# Shaping a nanobody against a phage head-tail joining protein

The target is a phage head-tail joining protein from Oxalobacter, or possibly one domain of it: MAFTVEQFNAVEKALANGLLEVDYGGKRVRYRSMDELLRVRNLMRSELTASGLISGGNSNRGPAALAIFSRD

The starting binder is a nanobody: QVQLQESGGGLVQPGGSLRLSCTASESDSVIRYMGWYRQISGKERELVARINFILGNIDYSDSVKGRFTITRDNTKNTVYLQMNSLKRGDTAVYYCNAQIFLNGIIQNIWGQGTQVTVSS

The two are predicted to dock like this:
């Protein structure tokens, strides 16, 4: 598996704050645009959903989606 | 569609240096990995060096560690391979590779290859 839920959450946090820099556990990566970061987020969501670590990225059932993002 | 432009390579004496360059055309794809593989005559294509464009990690084969350095241009889809202390065993065709994600599909895009010859 190429990505972790923690890495996905880091991207989501950067997007929510309008930032182009993501901190992956102390390693900072700067992206060229919000469009690029959105595409990175979508790739991470696709892989994590396929591996069953998160639900389809848009849970309609409320709190269960937050618990899935926390997967521990 | 993503296309790769390669440059560099050539003939050099042992102990010499060469620098390869590879640029991926802009697109809606996400580059996951970009770097070089090589094919030494009579052998299978093997990884030389690559950068994870998403997470920033760099992988080197053991045979080139300490002699080759891969870097990225932060403003565009370009990678450079600085090859120092070249040995006859480094003679090969070097292929730029980009692993991209586009339209839900992971694809490997390959360059045409660049000959590097180390000869006394």
């Amino acid at each position: 598996m190429a990505f972790t839920v923690e890495q996905f959450n880091a991207v989501e946090k950067a997007l929510a704050n309008g930032l182009l820099e993501v901190d992956y556990g102390g390693k900072r990566v700067r992206y060229r645009s919000m469009d690029e970061l959105l595409r990175v987020r979508n790739l991470m969501r696709s892989e994590l959903t396929a591996s069953g670590l998160i639900s389809g990225g848009n849970s309609n059932r409320g709190p269960a989606a937050l618990a899935i993002f926390s997967r521990d | 569609q993503v296309q790769l432009q390669e440059s560099g390579g050539g003939l050099v004496q042992p102990g010499g240096s060469l620098r390869l360059s590879c640029t991926a055309s802009e697109s809606d794809s996400v580059i996951r990995y970009m770097g070089w593989y090589r094919q030494i005559s009579g052998k299978e294509r093997e990884l030389v060096a690559r950068i994870n464009f998403i997470l920033g990690n760099i992988d080197y084969s053991d045979s080139v560690k300490g002699r080759f350095t891969i870097t990225r241009d932060n403003t565009k889809n370009t990678v450079y391979l600085q090859m120092n202390s070249l040995k006859r065993g480094d003679t090969a065709v070097y292929y730029c590779n980009a692993q991209i994600f586009l339209n839900g599909i992971i694809q490997n895009i390959w360059g045409q290859g660049t000959q590097v010859t180390v000869s006394s």

In the starting complex, the binder's CDR2 packs against the target's Phe3, Gln7 and Tyr24. CDR1 and CDR3 reach a target helix carrying Arg39, Leu43 and Glu47, while the binder's Glu26 and framework Asn77 hold the target's Arg32. Numbering is sequential along each chain, with no antibody scheme applied. All structures and binding outcomes here are computed, and none is measured.

## The loops around the target's Phe3 and helix

Round 1 is E26A + V30F, both in CDR1. Glu26 forms a salt bridge with the target's Arg32, and Val30 rests on its Arg39. How should the variant rank against the starting design?

Result: Below it in predicted binding, with no reliable pose. Alanine cannot make the salt bridge, and phenylalanine may crowd the helix; either could be responsible.

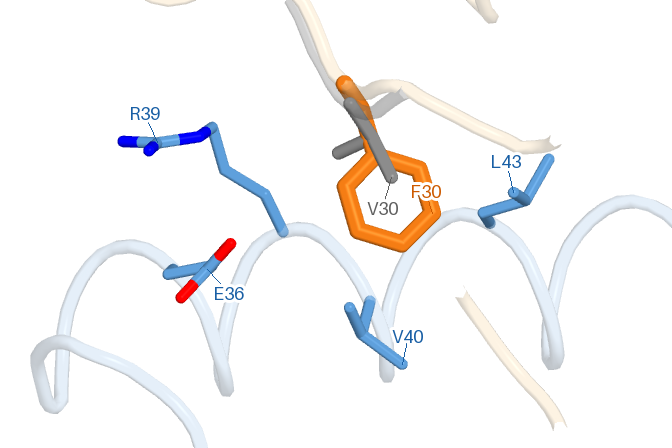
V30F laid onto the earlier pose near target Glu36, Arg39, Val40 and Leu43, with the old side chain gray, the new one orange and target residues blue. Each close-up shows one of several predicted models, with close polar atoms joined by dashes; the text counts only contacts that most of the models share.

Round 2 is I54Y + L55I, in CDR2. Ile54 touches the target's Phe3 and makes a backbone hydrogen bond to its Tyr31; Leu55 lies against its Phe3, Gln7 and Tyr24. What happens to engagement?

Result: Probably weaker engagement, and the model cannot place the binder with confidence. Both new residues can pack, so shape may matter here as much as hydrophobicity.

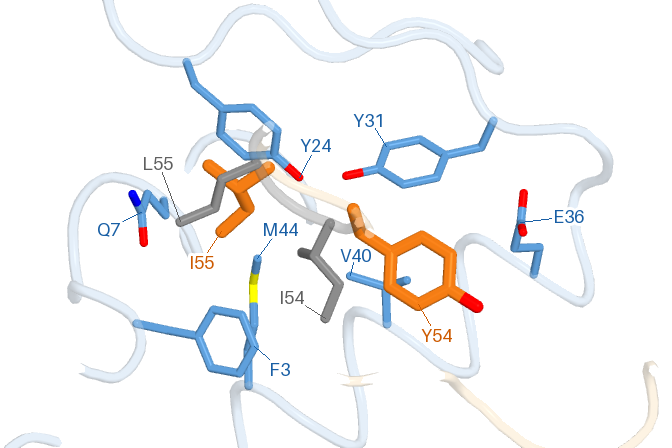
I54Y and L55I with target Phe3, Gln7, Tyr24 and Tyr31.

Round 3 is S27W + I54V. Ser27, in CDR1, grazes the target's Arg39, and Ile54 sits on its Phe3. Is affinity enhanced?

Result: No, predicted affinity is diminished, and the pose is uncertain. Tryptophan adds considerable bulk while valine removes a carbon, and their effects cannot be separated.

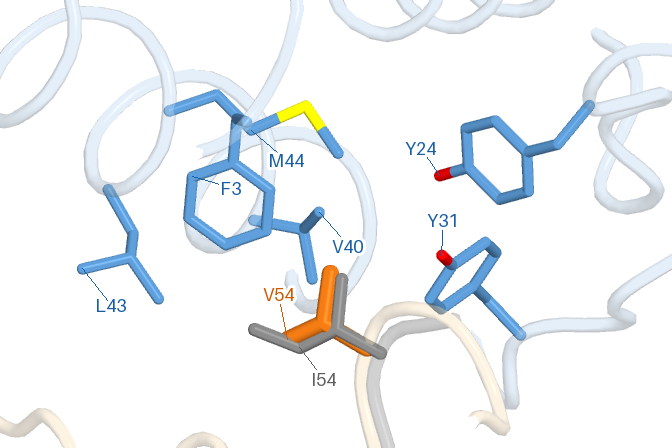
I54V with target Phe3, Tyr31 and Val40.

Round 4 is S27V + R32Y. Ser27 lies at the fringe of the target's Arg39. The binder's Arg32, in CDR1, packs against the target's Phe3 and pairs with its Glu47. Would the swaps help or hurt?

Result: Neither, really, in the prediction, so the starting design stays. Val27 makes no lasting contact, and Tyr32 meets the target's Ala2 and Phe3. The salt bridges to the target's Glu47 and Arg32 both disappear, perhaps offset by the ring's packing.

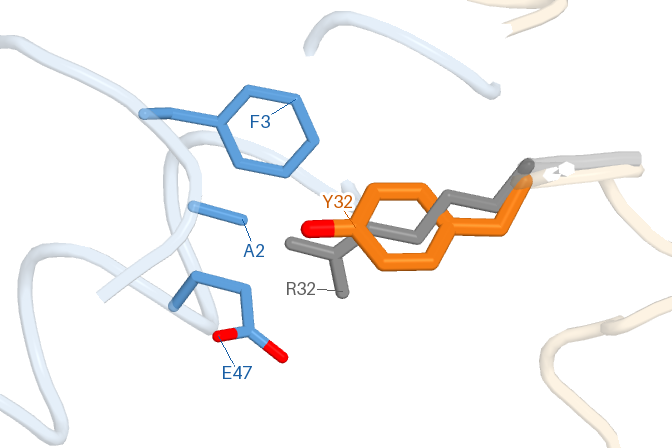
R32Y with target Ala2, Phe3 and Glu47.

Round 5 is I54L + F101L. Ile54 contacts the target's Phe3 and Tyr31, and Phe101, in CDR3, leans on its Leu43. Is this a weaker binder?

Result: Yes, it is predicted to be weaker, with no dependable pose. Leucine keeps both sites greasy, so the altered branching or the missing ring may be the cost.

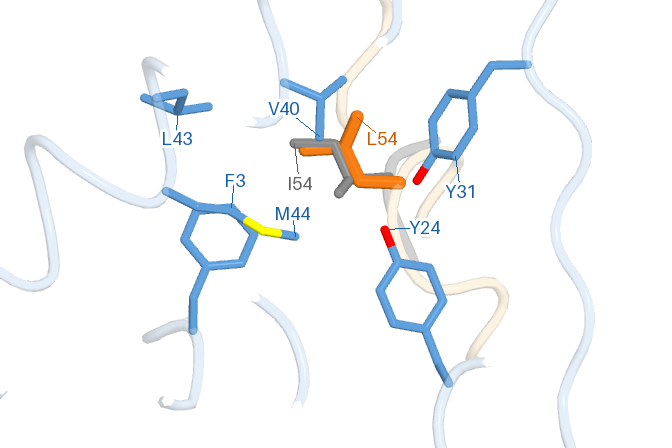
I54L with target Phe3, Tyr31, Val40 and Leu43.

Round 6 is L55N + F101I. Leu55 covers the target's Phe3, Gln7 and Tyr24, and Phe101 touches its Leu43. Is binding impaired?

Result: Yes, modelled binding is impaired and the placement is unclear. A polar amide probably suits that aromatic patch poorly, though the ring at 101 is lost too.

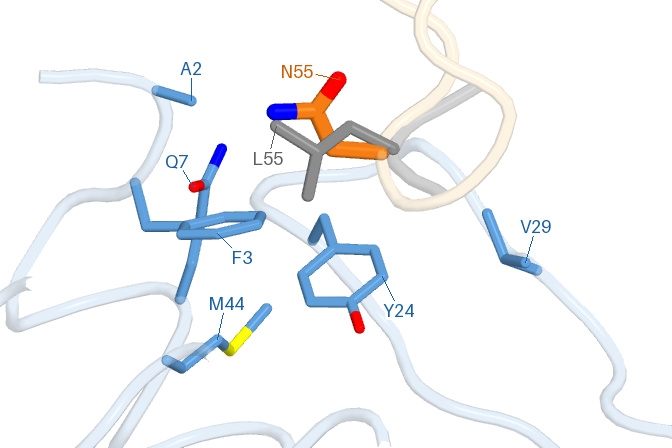
L55N with target Phe3, Gln7 and Tyr24.

Round 7 is R32L + F101Y. The binder's Arg32 contacts the target's Phe3 and Glu47, and Phe101 contacts its Leu43. Where should this variant rank?

Result: Above the starting design in predicted binding, and both swaps are carried forward. Tyr101 keeps the contact with the target's Leu43. Leu32 gives up the salt bridge and packs on the target's Met1, as the binder's Tyr33, Asn52 and Ile54 now do. This cluster around a flexible, nonpolar side chain plausibly explains the gain, although neither swap is tested alone.

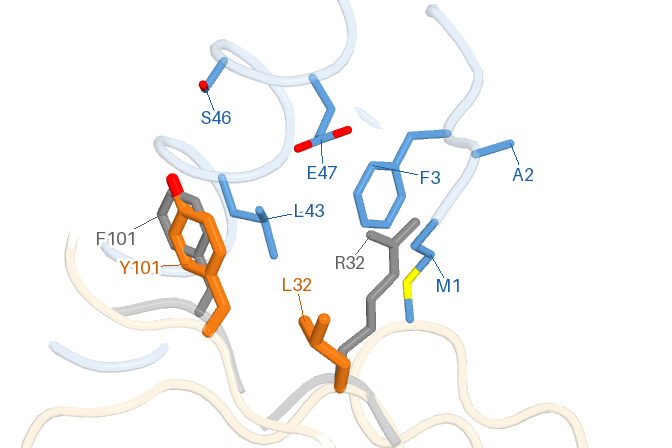
R32L and F101Y with target Met1, Phe3, Leu43 and Glu47.

## The target's Arg39, strands and Met1

Round 8 is D28E + V30T + G56A. Asp28, in CDR1, now has both a backbone hydrogen bond and a salt bridge to the target's Arg39, on which Val30 packs. Gly56, in CDR2, skims the target's strand residues Lys27 and Val29. What follows for engagement?

Result: Probably stronger engagement, and all three swaps join the best design so far. Glu28 retains only the salt bridge, and Thr30 hardly reaches the target's Arg39. Ala56 gains a backbone hydrogen bond to the target's Lys27. Its methyl group may steady the loop, but the credit belongs to the set.

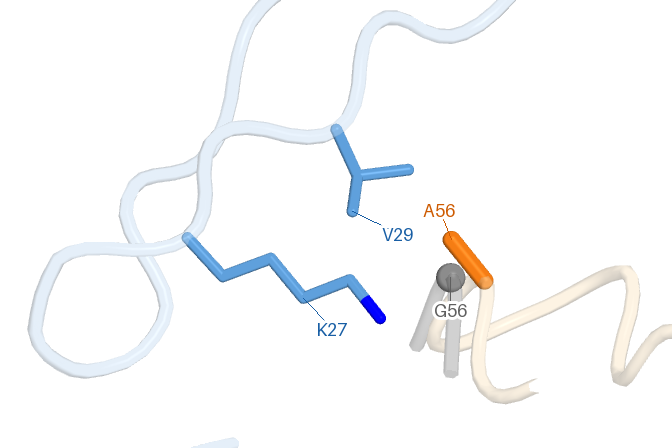
G56A with target Lys27 and Val29.

Round 9 is T30P + N52L + I54F. Thr30 brushes the target's Arg39, and Asn52, in CDR2, touches its Met1. Ile54 is by now surrounded by the target's Met1, Phe3, Val40 and Leu43, and still bonds to its Tyr31. Does affinity exceed that of the best design so far?

Result: No, predicted affinity is greatly diminished, and no convincing pose emerges. A ring may overfill the space at 54, while proline could distort CDR1.

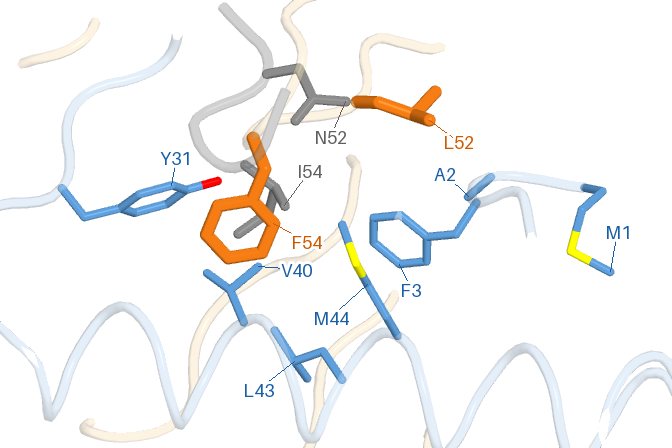
N52L and I54F with target Met1, Phe3, Val40 and Leu43.

Round 10 is L55A + N57Q. Leu55 packs against the target's Phe3, Gln7 and Tyr24, and Asn57, in CDR2, hydrogen-bonds to its Lys27. Would this help or hurt?

Result: It is expected to hurt badly, and the pose is unresolved. Alanine is probably too short to cover leucine's patch, and glutamine's extra length may misplace the amide.

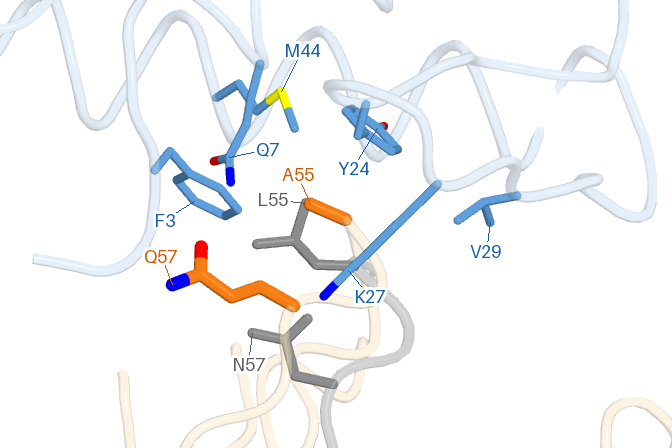
L55A and N57Q with target Phe3, Gln7, Tyr24 and Lys27.

Round 11 is Y33N + I54Y. Tyr33, in CDR1, lies on the target's Met1, and Ile54 nestles among its Met1, Phe3, Val40 and Leu43. Does the binder become weaker?

Result: Yes, much weaker by prediction, with no trustworthy placement. Removing one ring and inserting another could disrupt the Met1 cluster from two sides.

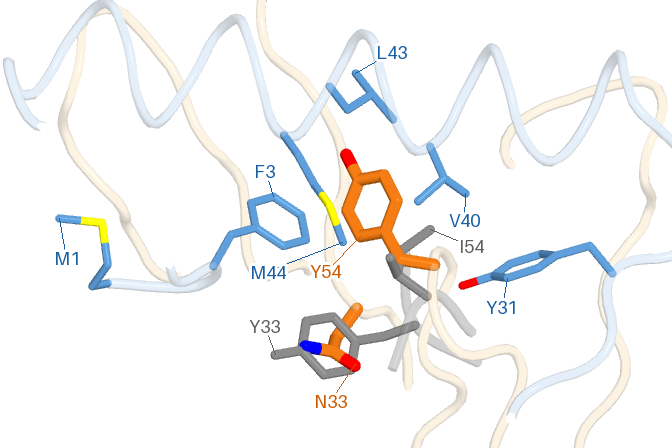
Y33N and I54Y with target Met1, Phe3, Val40 and Leu43.

Round 12 is I54Y + N57Q. Ile54 occupies that same hydrophobic hollow, and Asn57 bonds to the target's Lys27. Do these swaps impair binding?

Result: Yes, computed binding is severely impaired, again without a clear pose. Tyr54 has now fared poorly with three different partners, which suggests a poor fit without proving it.

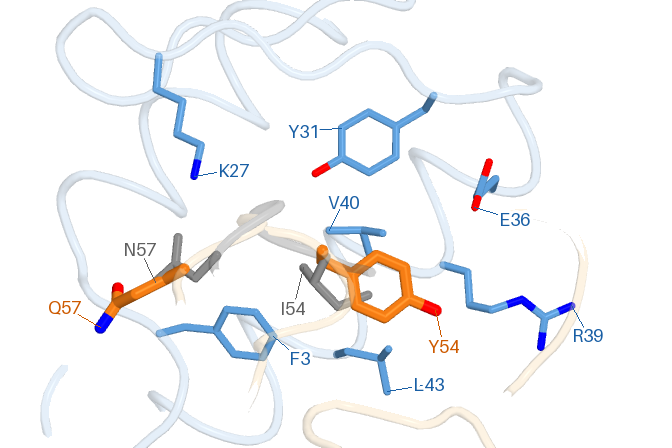
I54Y and N57Q with target Phe3, Lys27, Tyr31 and Val40.

Round 13 is Y33I + Y101R. Tyr33 rests on the target's Met1, and Tyr101 on its Leu43. How should the variant rank against the best design so far?

Result: Far below it in predicted binding, and its position is uncertain. Both flat packing surfaces are gone, and arginine's charge is probably a poor match for leucine.

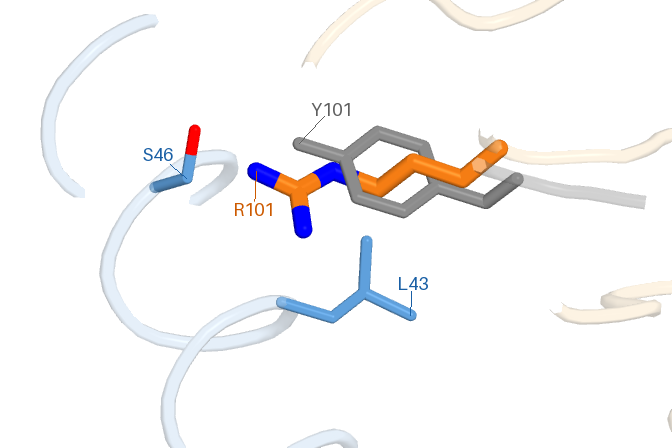
Y101R with target Leu43 and Ser46.

Round 14 is I54L + Y101H. Ile54 contacts the target's Met1, Phe3, Tyr31, Val40 and Leu43, and Tyr101 shares that Leu43. What is the consequence for engagement?

Result: Probably far weaker engagement, with no settled pose. Histidine offers a smaller, more polar ring, and leucine may fit the hollow differently. Either could matter.

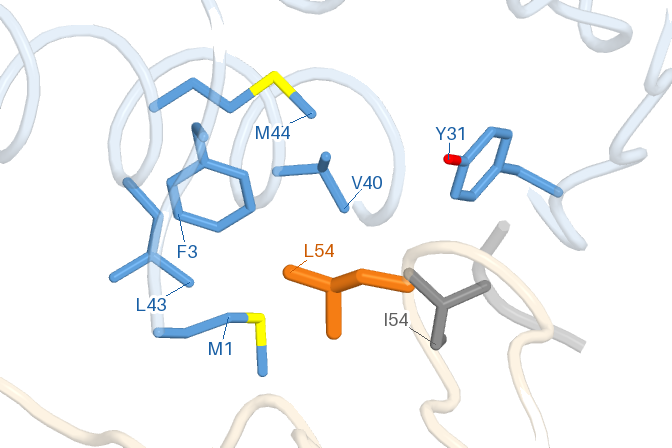
I54L with target Met1, Phe3, Val40 and Leu43.

## The helix face and the CDR2 tip

Round 15 is T30L + N57T. Thr30 makes only glancing contact with the target's Arg39, and Asn57 hydrogen-bonds to its Lys27. Does the variant show enhanced affinity?

Result: Yes, predicted affinity is greatly enhanced, and both swaps are kept. Leu30 spreads across the target's Arg39, Val40 and Leu43, while Thr57 loses the hydrogen bond and only grazes its Lys27. The added packing is the likelier cause: leucine can reach the helix's nonpolar face with less bulk than phenylalanine.

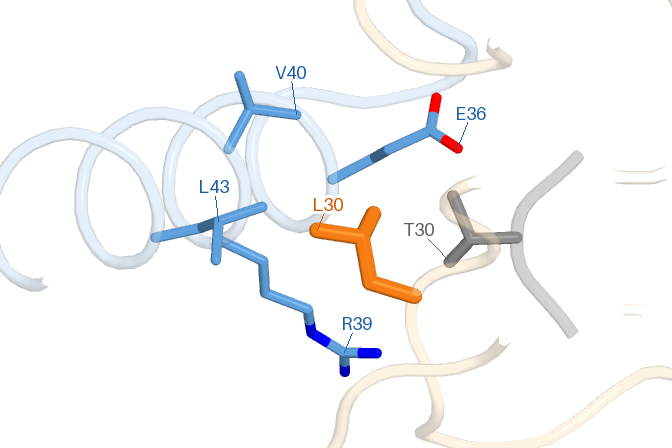
T30L with target Glu36, Arg39, Val40 and Leu43.

Round 16 is L55K + Y101F. Leu55 sits against the target's Phe3, Gln7 and Tyr24, and Tyr101 against its Leu43. Would the pair help or hurt?

Result: It is predicted to hurt greatly, and the model finds no firm pose. Phe101 packed on the target's Leu43 in the starting design, so suspicion falls mainly on putting a charge into the aromatic patch.

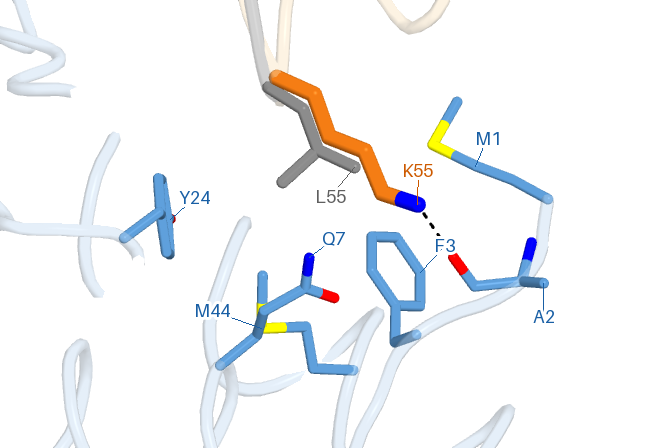
L55K with target Phe3, Gln7 and Tyr24.

Round 17 is N52G + I54V + A56S. Asn52 touches the target's Met1. Ile54 now packs on its Met1, Phe3 and Val40 and bonds to its Tyr31. Ala56 bonds to the target's Lys27 and packs on its Val29. Is the binder weakened?

Result: Yes, its modelled binding is far weaker. Gly52 has no stable contact, and Ser56 keeps the bond but loses the packing on the target's Val29. Val54 retains isoleucine's partners, and Leu55 adds a backbone hydrogen bond to the target's Lys27. Thinner packing and a looser loop may outweigh that bond.

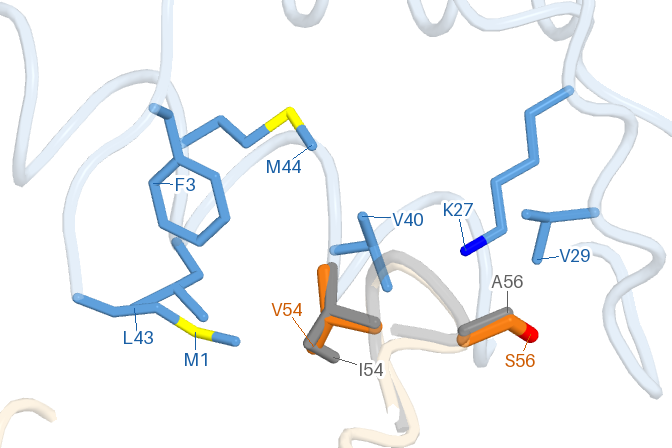
I54V and A56S with target Met1, Phe3, Lys27, Val29 and Val40.

Round 18 is E28H + L32P + N52Q. Glu28 currently makes a backbone hydrogen bond to the target's Arg39, and Leu32 and Asn52 both contact its Met1. Does binding suffer?

Result: Yes, predicted binding is heavily impaired. Yet all three contacts persist, Pro32 also reaches the target's Leu43, and Leu55 gains a backbone hydrogen bond to its Lys27. Ile54 trades the target's Met1 for its Leu43, and the binder's framework Arg72 comes close to the target's Arg32. Repulsion or proline strain could contribute, but the contacts do not clearly explain so large a drop.

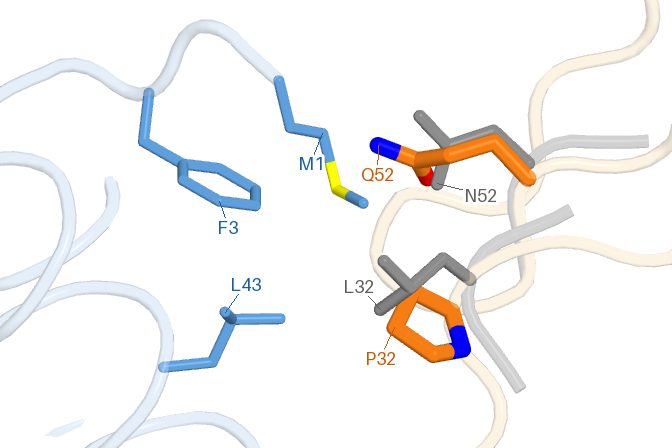
L32P and N52Q with target Met1, Phe3 and Leu43.

## The resulting complex

The best design overall comes from round 15 and carries D28E + V30L + R32L + G56A + N57T + F101Y relative to the start. It is predicted to bind far better than the starting design, with a confidently modelled interface.

Its sequence is: QVQLQESGGGLVQPGGSLRLSCTASESESLILYMGWYRQISGKERELVARINFILATIDYSDSVKGRFTITRDNTKNTVYLQMNSLKRGDTAVYYCNAQIYLNGIIQNIWGQGTQVTVSS

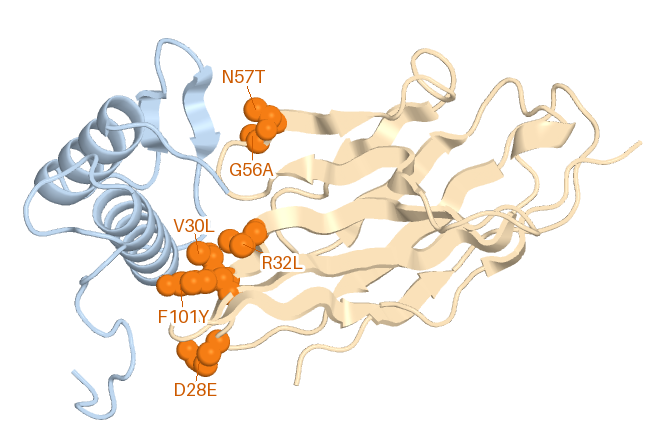
The whole final complex, with the target pale blue, the binder pale orange and side chains that differ from the start as orange spheres.

## What this target wants

The predictions favor closely fitted hydrophobic packing, though every swap is tested in company, so individual preferences are inferences. In CDR2, they favor Ile54 among the target's Met1, Phe3 and Val40, with a backbone bond to its Tyr31, and Leu55 against its Phe3, Gln7 and Tyr24. Small, nonpolar Ala56 suits the target's Lys27 and Val29. The binder's Leu32, Tyr33 and Asn52 gather around the target's Met1, while Leu30 and aromatic Tyr101 cover the helix around its Leu43.

At the polar rim, the favored design keeps Glu26 and Asn77 on the target's Arg32 and Glu28 beside its Arg39. The salt bridge to the target's Glu47 and the hydrogen bond from binder position 57 appear dispensable.

The predictions argue against replacing Ile54 or Leu55, even with close relatives, since every variant that does so ranks lower. Variants with proline in CDR1, a replacement for Tyr33 or Asn52, or an aliphatic, basic or histidine side chain at 101 also fare poorly.